# Mutating a minibinder against a galactoside O-acetyltransferase

The target was a galactoside O-acetyltransferase from Chloroflexota, possibly a single domain of it: MLHMDGLAAIESGVRLRFANHIRLGRGAYLDQGVYIHACPQGVEIGAGTLVMHGAVLHVYNFRDLPHAGIKIGRNSLIGEYTVIRGQGGVTLGDRVYTSPMTQLIAVNHNFDDPTRPFVEQGITAQGIVVEDDVWIGSSAIITDGVRVGQGAVVAAGAVVTKDVAPHTVVGGVPARLIRQIGES

The starting design was a 64-residue minibinder: MVKEIDSIDEEEQSYTLNGEKQSVSALVQVEFEDQEVYLALKENGEQLVIYKEDGKLYVQPYKR

Co-folded model of the target and the binder:
């Protein structure tokens, strides 16, 4: 008989699409109302990571984009109603906390040609990387092509359109440096 | 409550018990020690653990 302590746990009401392309680490947790659409490119959730109520992890790759996917490291927290769209690839490191209602959107529509509908102008999908030990405040938005450096803090409500240096606090719309996280 | 099963099919999201295909709503591979382990979610809310041991596949109820 298998002794089940430390096995991943999935609450009732979780919906999984392409479940054969989902990998859960030891002790990972999917709360009630979580939706994961892995597409063939997959979703990986590291050991001990908690994915809280109503979070949406959607690879959203109907165009066979080569870097699509979602990978979350160990001991991270994906707060309630966080949305991750992984068309360009989204990688979160270890001990990354997204507060509720955070959005990481690794896709952008082109729209520069005013003579055609934007849906005919393609997309960019460069991806998002959030390094280890990052805290993303509630309702923050991280846009395509951004790297958030190790140990950074993204203030609540921020819209991050450029890379964030390690060990800094950024905030605002668009986000700007607020301060360096100090040495003691 | 542990039963040996014939096979799993990750693509079809099913397993075969005594020659009969058992459909599940999701079959998810999970990391557990150095074993090959799956969680099977049934539409009625039941969960099962499927694991490989000594070259054979087994299924048992999972309750948390």
């Amino acid at each position: 008989m298998l002794h089940m302590d430390g096995l991943a746990a999935i609450e009732s009401g979780v919906r999984l699409r392409f479940a054969n392309h989902i990998r859960l680490g030891r002790g990972a947790y999917l709360d009630q109302g979580v939706y994961i659409h892995a597409c063939p490119q997959g979703v990986e959730i590291g050991a001990g990571t908690l994915v809280m109520h109503g979070a949406v992890l959607h690879v959203y790759n109907f165009r066979d984009l080569p870097h699509a996917g979602i990978k979350i490291g160990r001991n991270s927290l994906i707060g309630e109603y966080t949305v991750i769209r992984g068309q360009g690839g989204v990688t979160l490191g270890d001990r990354v906390y997204t507060s509720p209602m955070t959005q990481l959107i690794a896709v952008n529509h082109n729209f520069d040609d005013p003579t055609r509908p934007f849906v005919e102008q393609g997309i960019t999908a460069q991806g998002i990387v959030v390094e280890d030990d990052v805290w993303i405040g509630s309702s923050a938005i991280i846009t395509d092509g951004v790297r958030v450096g190790q140990g950074a803090v993204v203030a609540a409500g921020a819209v991050v359109t450029k890379d964030v240096a390690p060990h800094t606090v950024v905030g605002g719309v668009p986000a700007r440096l607020i301060r360096q996280i100090g040495e003691s | 409550m542990v039963k040996e099963i014939d096979s799993i099919d990750e693509e079809e999201q099913s397993y075969t018990l005594n020659g009969e295909k058992q459909s599940v709503s999701a079959l998810v591979q999970v990391e557990f020690e150095d074993q090959e382990v799956y969680l099977a979610l049934k539409e009625n809310g039941e969960q099962l653990v499927i694991y490989k041991e000594d070259g054979k596949l087994y299924v048992q109820p999972y309750k948390r």

All structures and outcomes here came from computer prediction, and none was measured experimentally.

The site lay near the target's N terminus, where loops displayed hydrophobic L2, M4, L7, A8 and I10 near a strand running from I22 to G25. Target N20, R23 and R26 offered polar partners. The binder's fourth strand paired with the target's strand, with Q29 and E31 making backbone hydrogen bonds to target L24, while its later strands covered the loops.

## V to I at position 37 and V to A at position 49

This mutant ranked lower than the starting design. On the binder's fifth strand, I37 packed against target L2 and L7, where valine had only grazed L7. On the sixth, A49 kept target M4 but lost L7, and binder F32 lost target L2. The extra carbon at one position may not have made up for the two removed at the other.

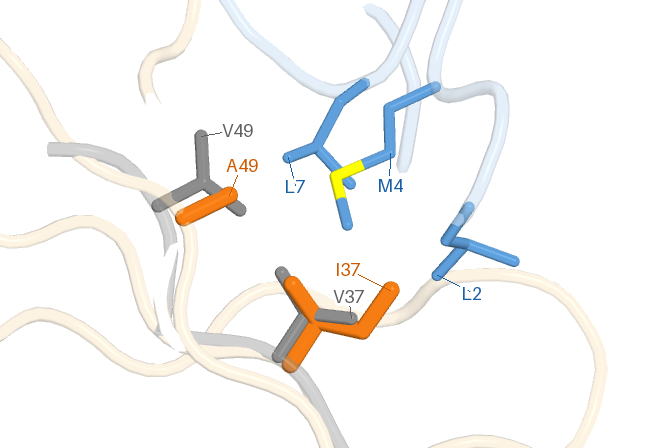
V to I at position 37 and V to A at position 49 near target L2, M4 and L7, with old side chains gray, new ones orange and target residues blue. Dashes in these pictures mark polar contacts in a single prediction; the text counts only contacts that most of the models share.

## Q to H at position 13 and L to P at position 27

The pair ranked far lower, and no reliable complex was predicted. Both original residues had only brushed target A19 and N20, so lost side-chain contacts explained little. Proline lacks a backbone NH and fits strands poorly, so it may have distorted the binder's pairing strand, although the histidine was not tested separately.

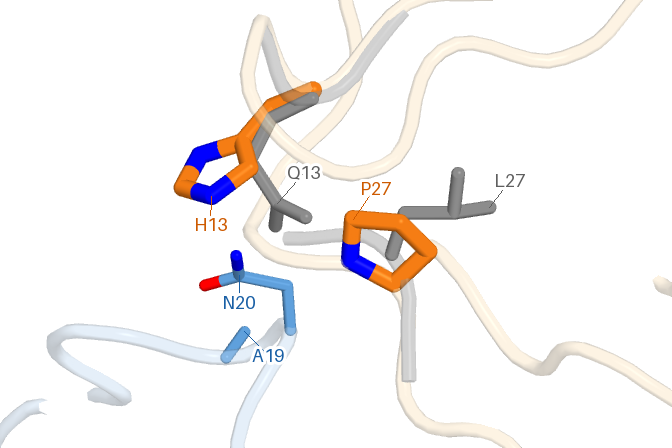
L to P at position 27 and Q to H at position 13, laid onto the earlier pose, with target A19 and N20.

## A to T at position 26 and L to I at position 39

These mutations ranked lower than the start. Binder T26 touched target L16 as alanine had, I39 added target L7 and A8 to its position's contact with I10, and V28 reached target L16. The added contacts did not account for the decline.

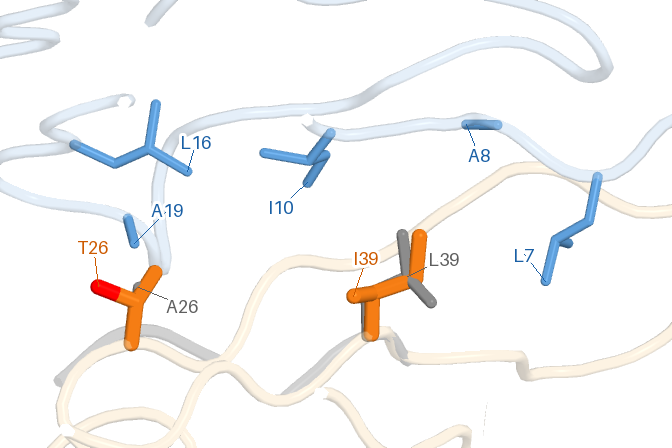
L to I at position 39 and A to T at position 26, with target L7, A8, I10, L16 and A19.

## F to V at position 32 and V to N at position 49

The ranking fell far lower, with no dependable pose. Binder F32 had spanned target L2, M4, G6, L7 and R26, and V49 had rested on target M4 and L7. Shrinking the first while putting a polar amide at the second may have left this greasy patch poorly covered.

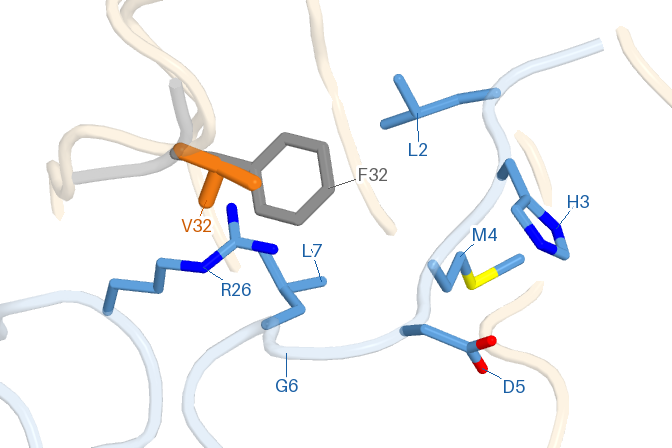
F to V at position 32, laid onto the earlier pose, with target L2 through L7 and R26.

## V to W at position 30 and F to E at position 32

This mutant also ranked far lower and could not be placed with confidence. Binder V30 had fitted among target L7, A8 and L24, between the two residues making backbone hydrogen bonds. Tryptophan was plausibly too bulky there, though the loss of the F32 ring could have contributed.

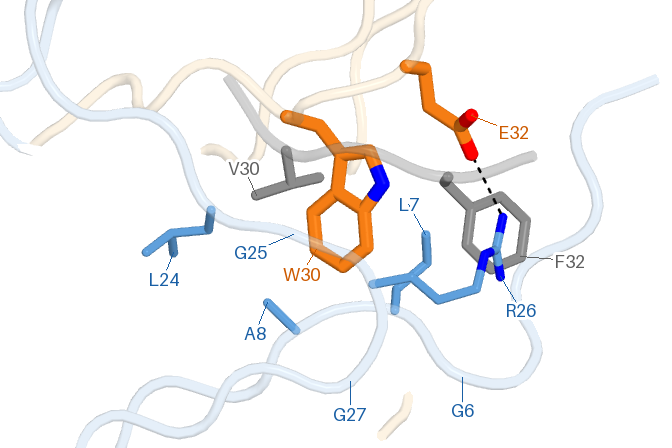
V to W at position 30 and F to E at position 32, with target G6 through A8 and L24 through G27.

## E to N at position 10 and F to D at position 32

The mutant ranked higher, and both mutations were carried forward in the best design so far. Binder E10, in a loop, had scarcely reached target N20 and R23, whereas N10 packed on N20 and hydrogen-bonded to its backbone. D32 gave up much of the phenylalanine's packing but kept target L7 and R26, forming a salt bridge with the arginine. Nearby contacts shifted too, with binder V28 trading target I22 for I10. The new polar pairings may have outweighed the lost hydrophobic contact.

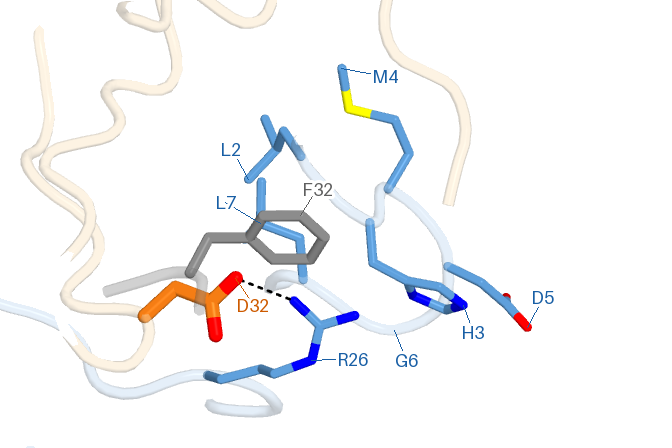
F to D at position 32, with target L2 through L7 and R26.

## Q to W at position 29 and D to Y at position 32

Against the new best design, this pair ranked far lower. Binder W29 left target R23 and L24 to pack on R15 and R17 and pair with the backbone of L16. Y32 lay against target M1 and N20, and the R26 salt bridge was gone. The binder had evidently adopted a different pose.

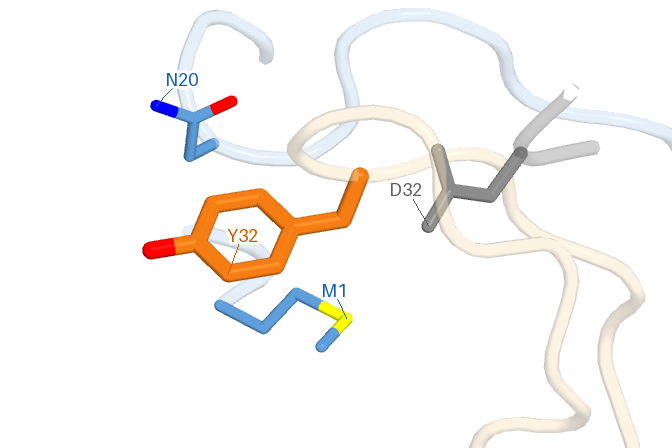
D to Y at position 32, with the old binder laid onto the new pose, beside target M1 and N20.

## E to D at position 31 and Q to M at position 60

The ranking was essentially level, so neither mutation was kept. Binder D31 preserved the packing on target R23 and the backbone hydrogen bonds to L24 and R26. M60, on the seventh strand, touched target M4 just as glutamine had. Two contacts elsewhere lapsed without evident cost.

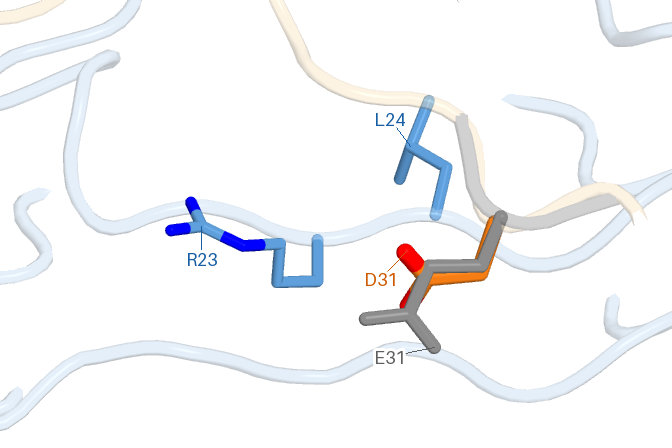
E to D at position 31, with target R23 and L24.

## L to F at position 27 and D to E at position 32

This combination ranked far lower. Binder F27, like leucine, hardly met target A19 and N20. E32 retained the salt bridge to target R26 and packed on L2 and L7, but binder N10 and Q13 lost their hold on target N20. The longer acid or the new ring may have nudged the binder aside, and the salt bridge alone was not enough.

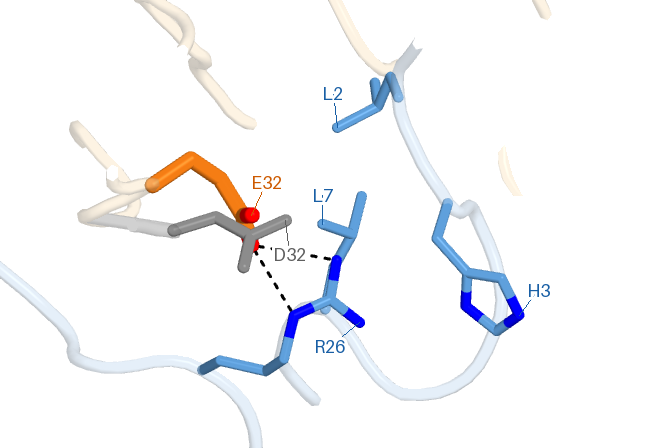
D to E at position 32, with target L2, H3, L7 and R26.

## N to E at position 10 and Q to F at position 29

This mutant ranked about the same and was set aside. Restoring binder E10 removed the hydrogen bond to target N20. F29 lost glutamine's hydrogen bond to target R23 but still packed on it and paired with the L24 backbone. Unless the mutations offset each other, neither lost bond was essential, which hinted that D32 had driven the earlier gain.

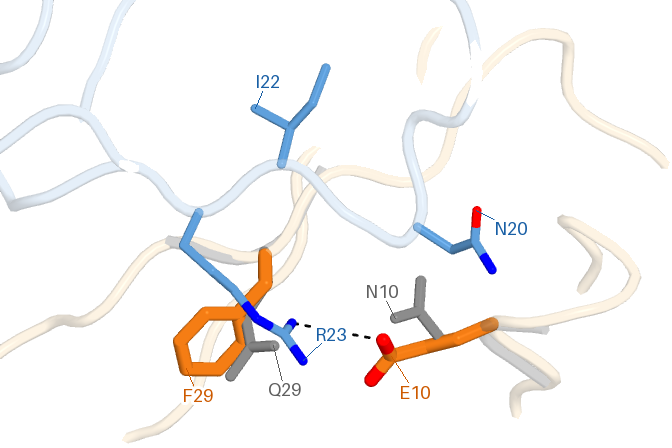
Q to F at position 29 and N to E at position 10, with target N20, I22 and R23.

## Q to Y at position 29 and D to T at position 32

With these mutations the design ranked far lower and lacked a credible pose. Binder Q29 had engaged target R23 and L24, and D32 had paired with target R26. Since phenylalanine had been tolerated at position 29, suspicion fell more on threonine, which offered neither a negative charge nor a broad packing surface.

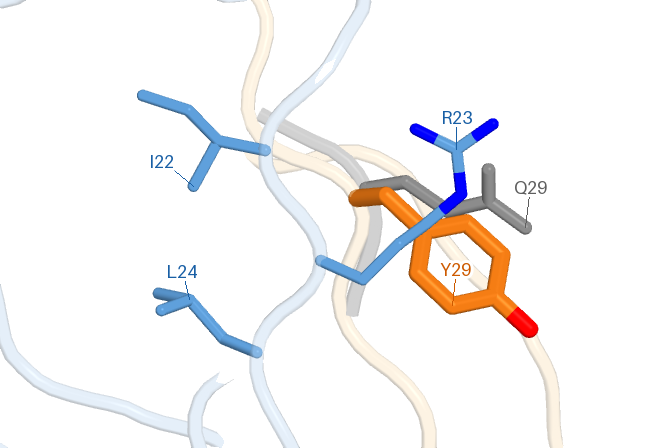
Q to Y at position 29, laid onto the earlier pose, with target I22, R23 and L24.

## V to L at position 28 and E to S at position 31

The result ranked lower. Binder L28 added target L16 and I22 to valine's contacts with I10 and L24. However, S31 lost the packing on target R23 and both backbone hydrogen bonds, and Q29 stopped packing on R23. The strand pairing had apparently loosened, whether from the bulkier leucine or the smaller serine.

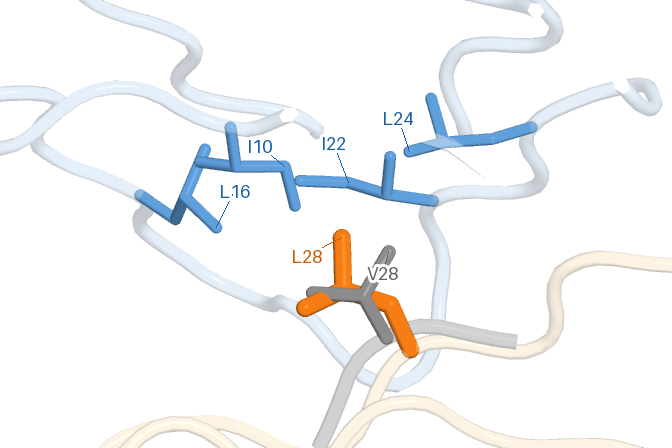
V to L at position 28, with target I10, L16, I22 and L24.

## E to K at position 53 and R to K at position 64

This mutant ranked higher and became the best design so far. Binder E53 had grazed target M1, and K53 made no lasting contact. At the binder's C terminus, K64 gave up arginine's salt bridge with target E11 but packed along A9, I10 and E11. Lysine's flexible chain may have suited that loop, or the added positive charge may have helped. The contacts did not settle the question.

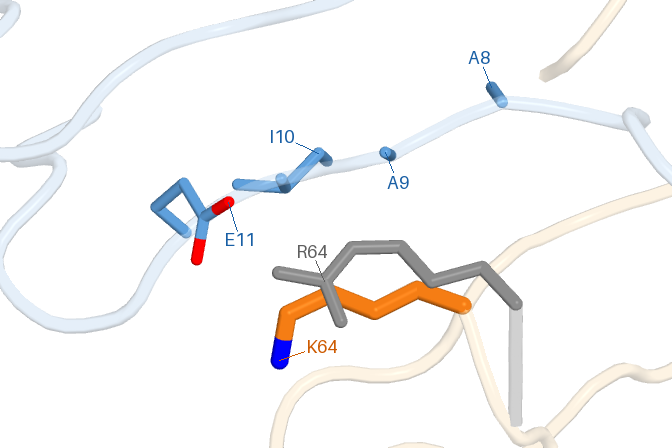
R to K at position 64, with target A8 through E11.

## Q to H at position 29 and V to L at position 30

The pair ranked far lower. Binder H29 reproduced glutamine's contacts, but L30 kept only target L24, losing L7 and A8. Binder N10 and E31 also lost hydrogen bonds to the backbones of target N20 and R26. Together with the tryptophan mutant, this suggested that position 30 had little room for anything larger than valine.

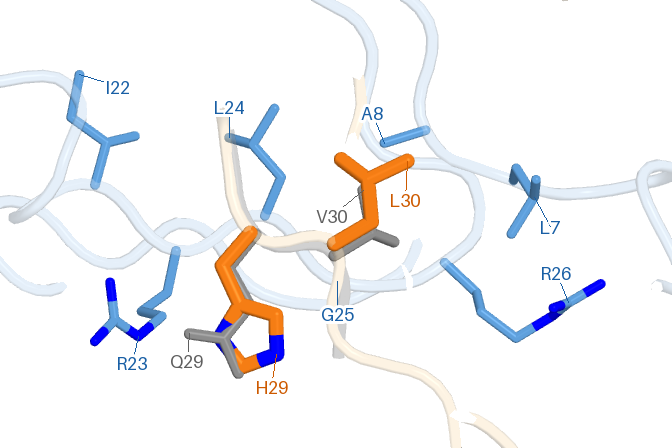
V to L at position 30 and Q to H at position 29, with target L7, A8 and I22 through R26.

## Q to K at position 35 and V to F at position 37

These mutations ranked higher and joined the best design so far. Binder K35 packed on target L2 as glutamine had, while F37 added target M4 to valine's contacts with L2 and L7. Binder Y62 gained a hydrogen bond to the backbone of target L7, although D32 lost L7 and K64 lost target I10 and E11. The ring plausibly covered the patch once occupied by F32, but a contribution from lysine could not be excluded.

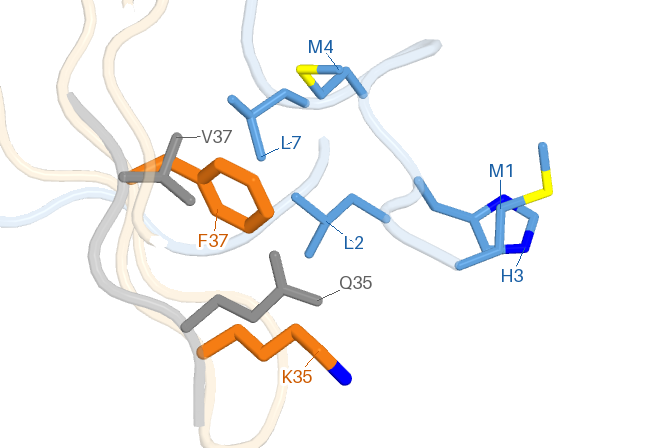
V to F at position 37 and Q to K at position 35, with target M1 through M4 and L7.

## N to K at position 10 and Y to F at position 62

This mutant ranked far lower. Binder K10 hydrogen-bonded to target N20 through its own backbone but no longer packed on it. F62 packed on target M4, L7 and A8 but, lacking a hydroxyl, lost tyrosine's hydrogen bonds to the L7 and A8 backbone. Because position 10 had tolerated glutamate, the missing hydroxyl seemed the likelier cause.

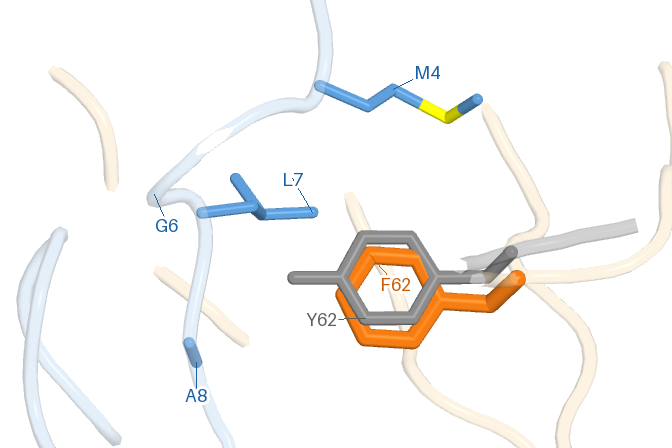
Y to F at position 62, with target M4, G6, L7 and A8.

## What the target wanted from a binder

The best design overall carried N10, D32, K35, F37, K53 and K64, ranked far higher than the start, and had a confidently predicted interface: MVKEIDSIDNEEQSYTLNGEKQSVSALVQVEDEDKEFYLALKENGEQLVIYKKDGKLYVQPYKK

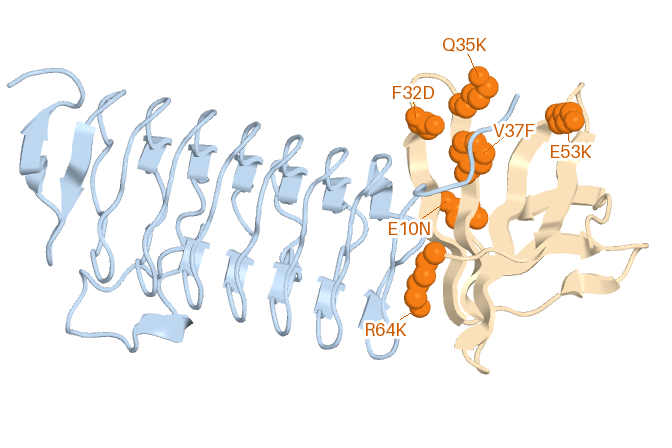
The whole final complex, with the target pale blue, the binder pale orange and side chains differing from the start as orange spheres.

With mutations always made in pairs, individual preferences remained inferences. The predictions favored an intact binder strand at positions 28 to 32, paired with the backbone of target L24 and R26. Compact valines suited positions 28 and 30, an acid suited position 31 beside target R23, and aspartate at 32 faced target R26. Position 29 accepted glutamine or phenylalanine.

Over the target's hydrophobic loops, the predictions favored nonpolar cover from binder F37, L39, L41 and V49, with Y62 supplying a hydroxyl to the loop backbone. Binder N10 met target N20 but appeared replaceable, and lysines at 35, 53 and 64 accompanied gains.

Changes to avoid, judging from the lower-ranked mutants, included proline in the pairing strand, extra bulk at position 30, serine at 31, replacing D32, a smaller or polar residue at 49, and removing the hydroxyl at 62.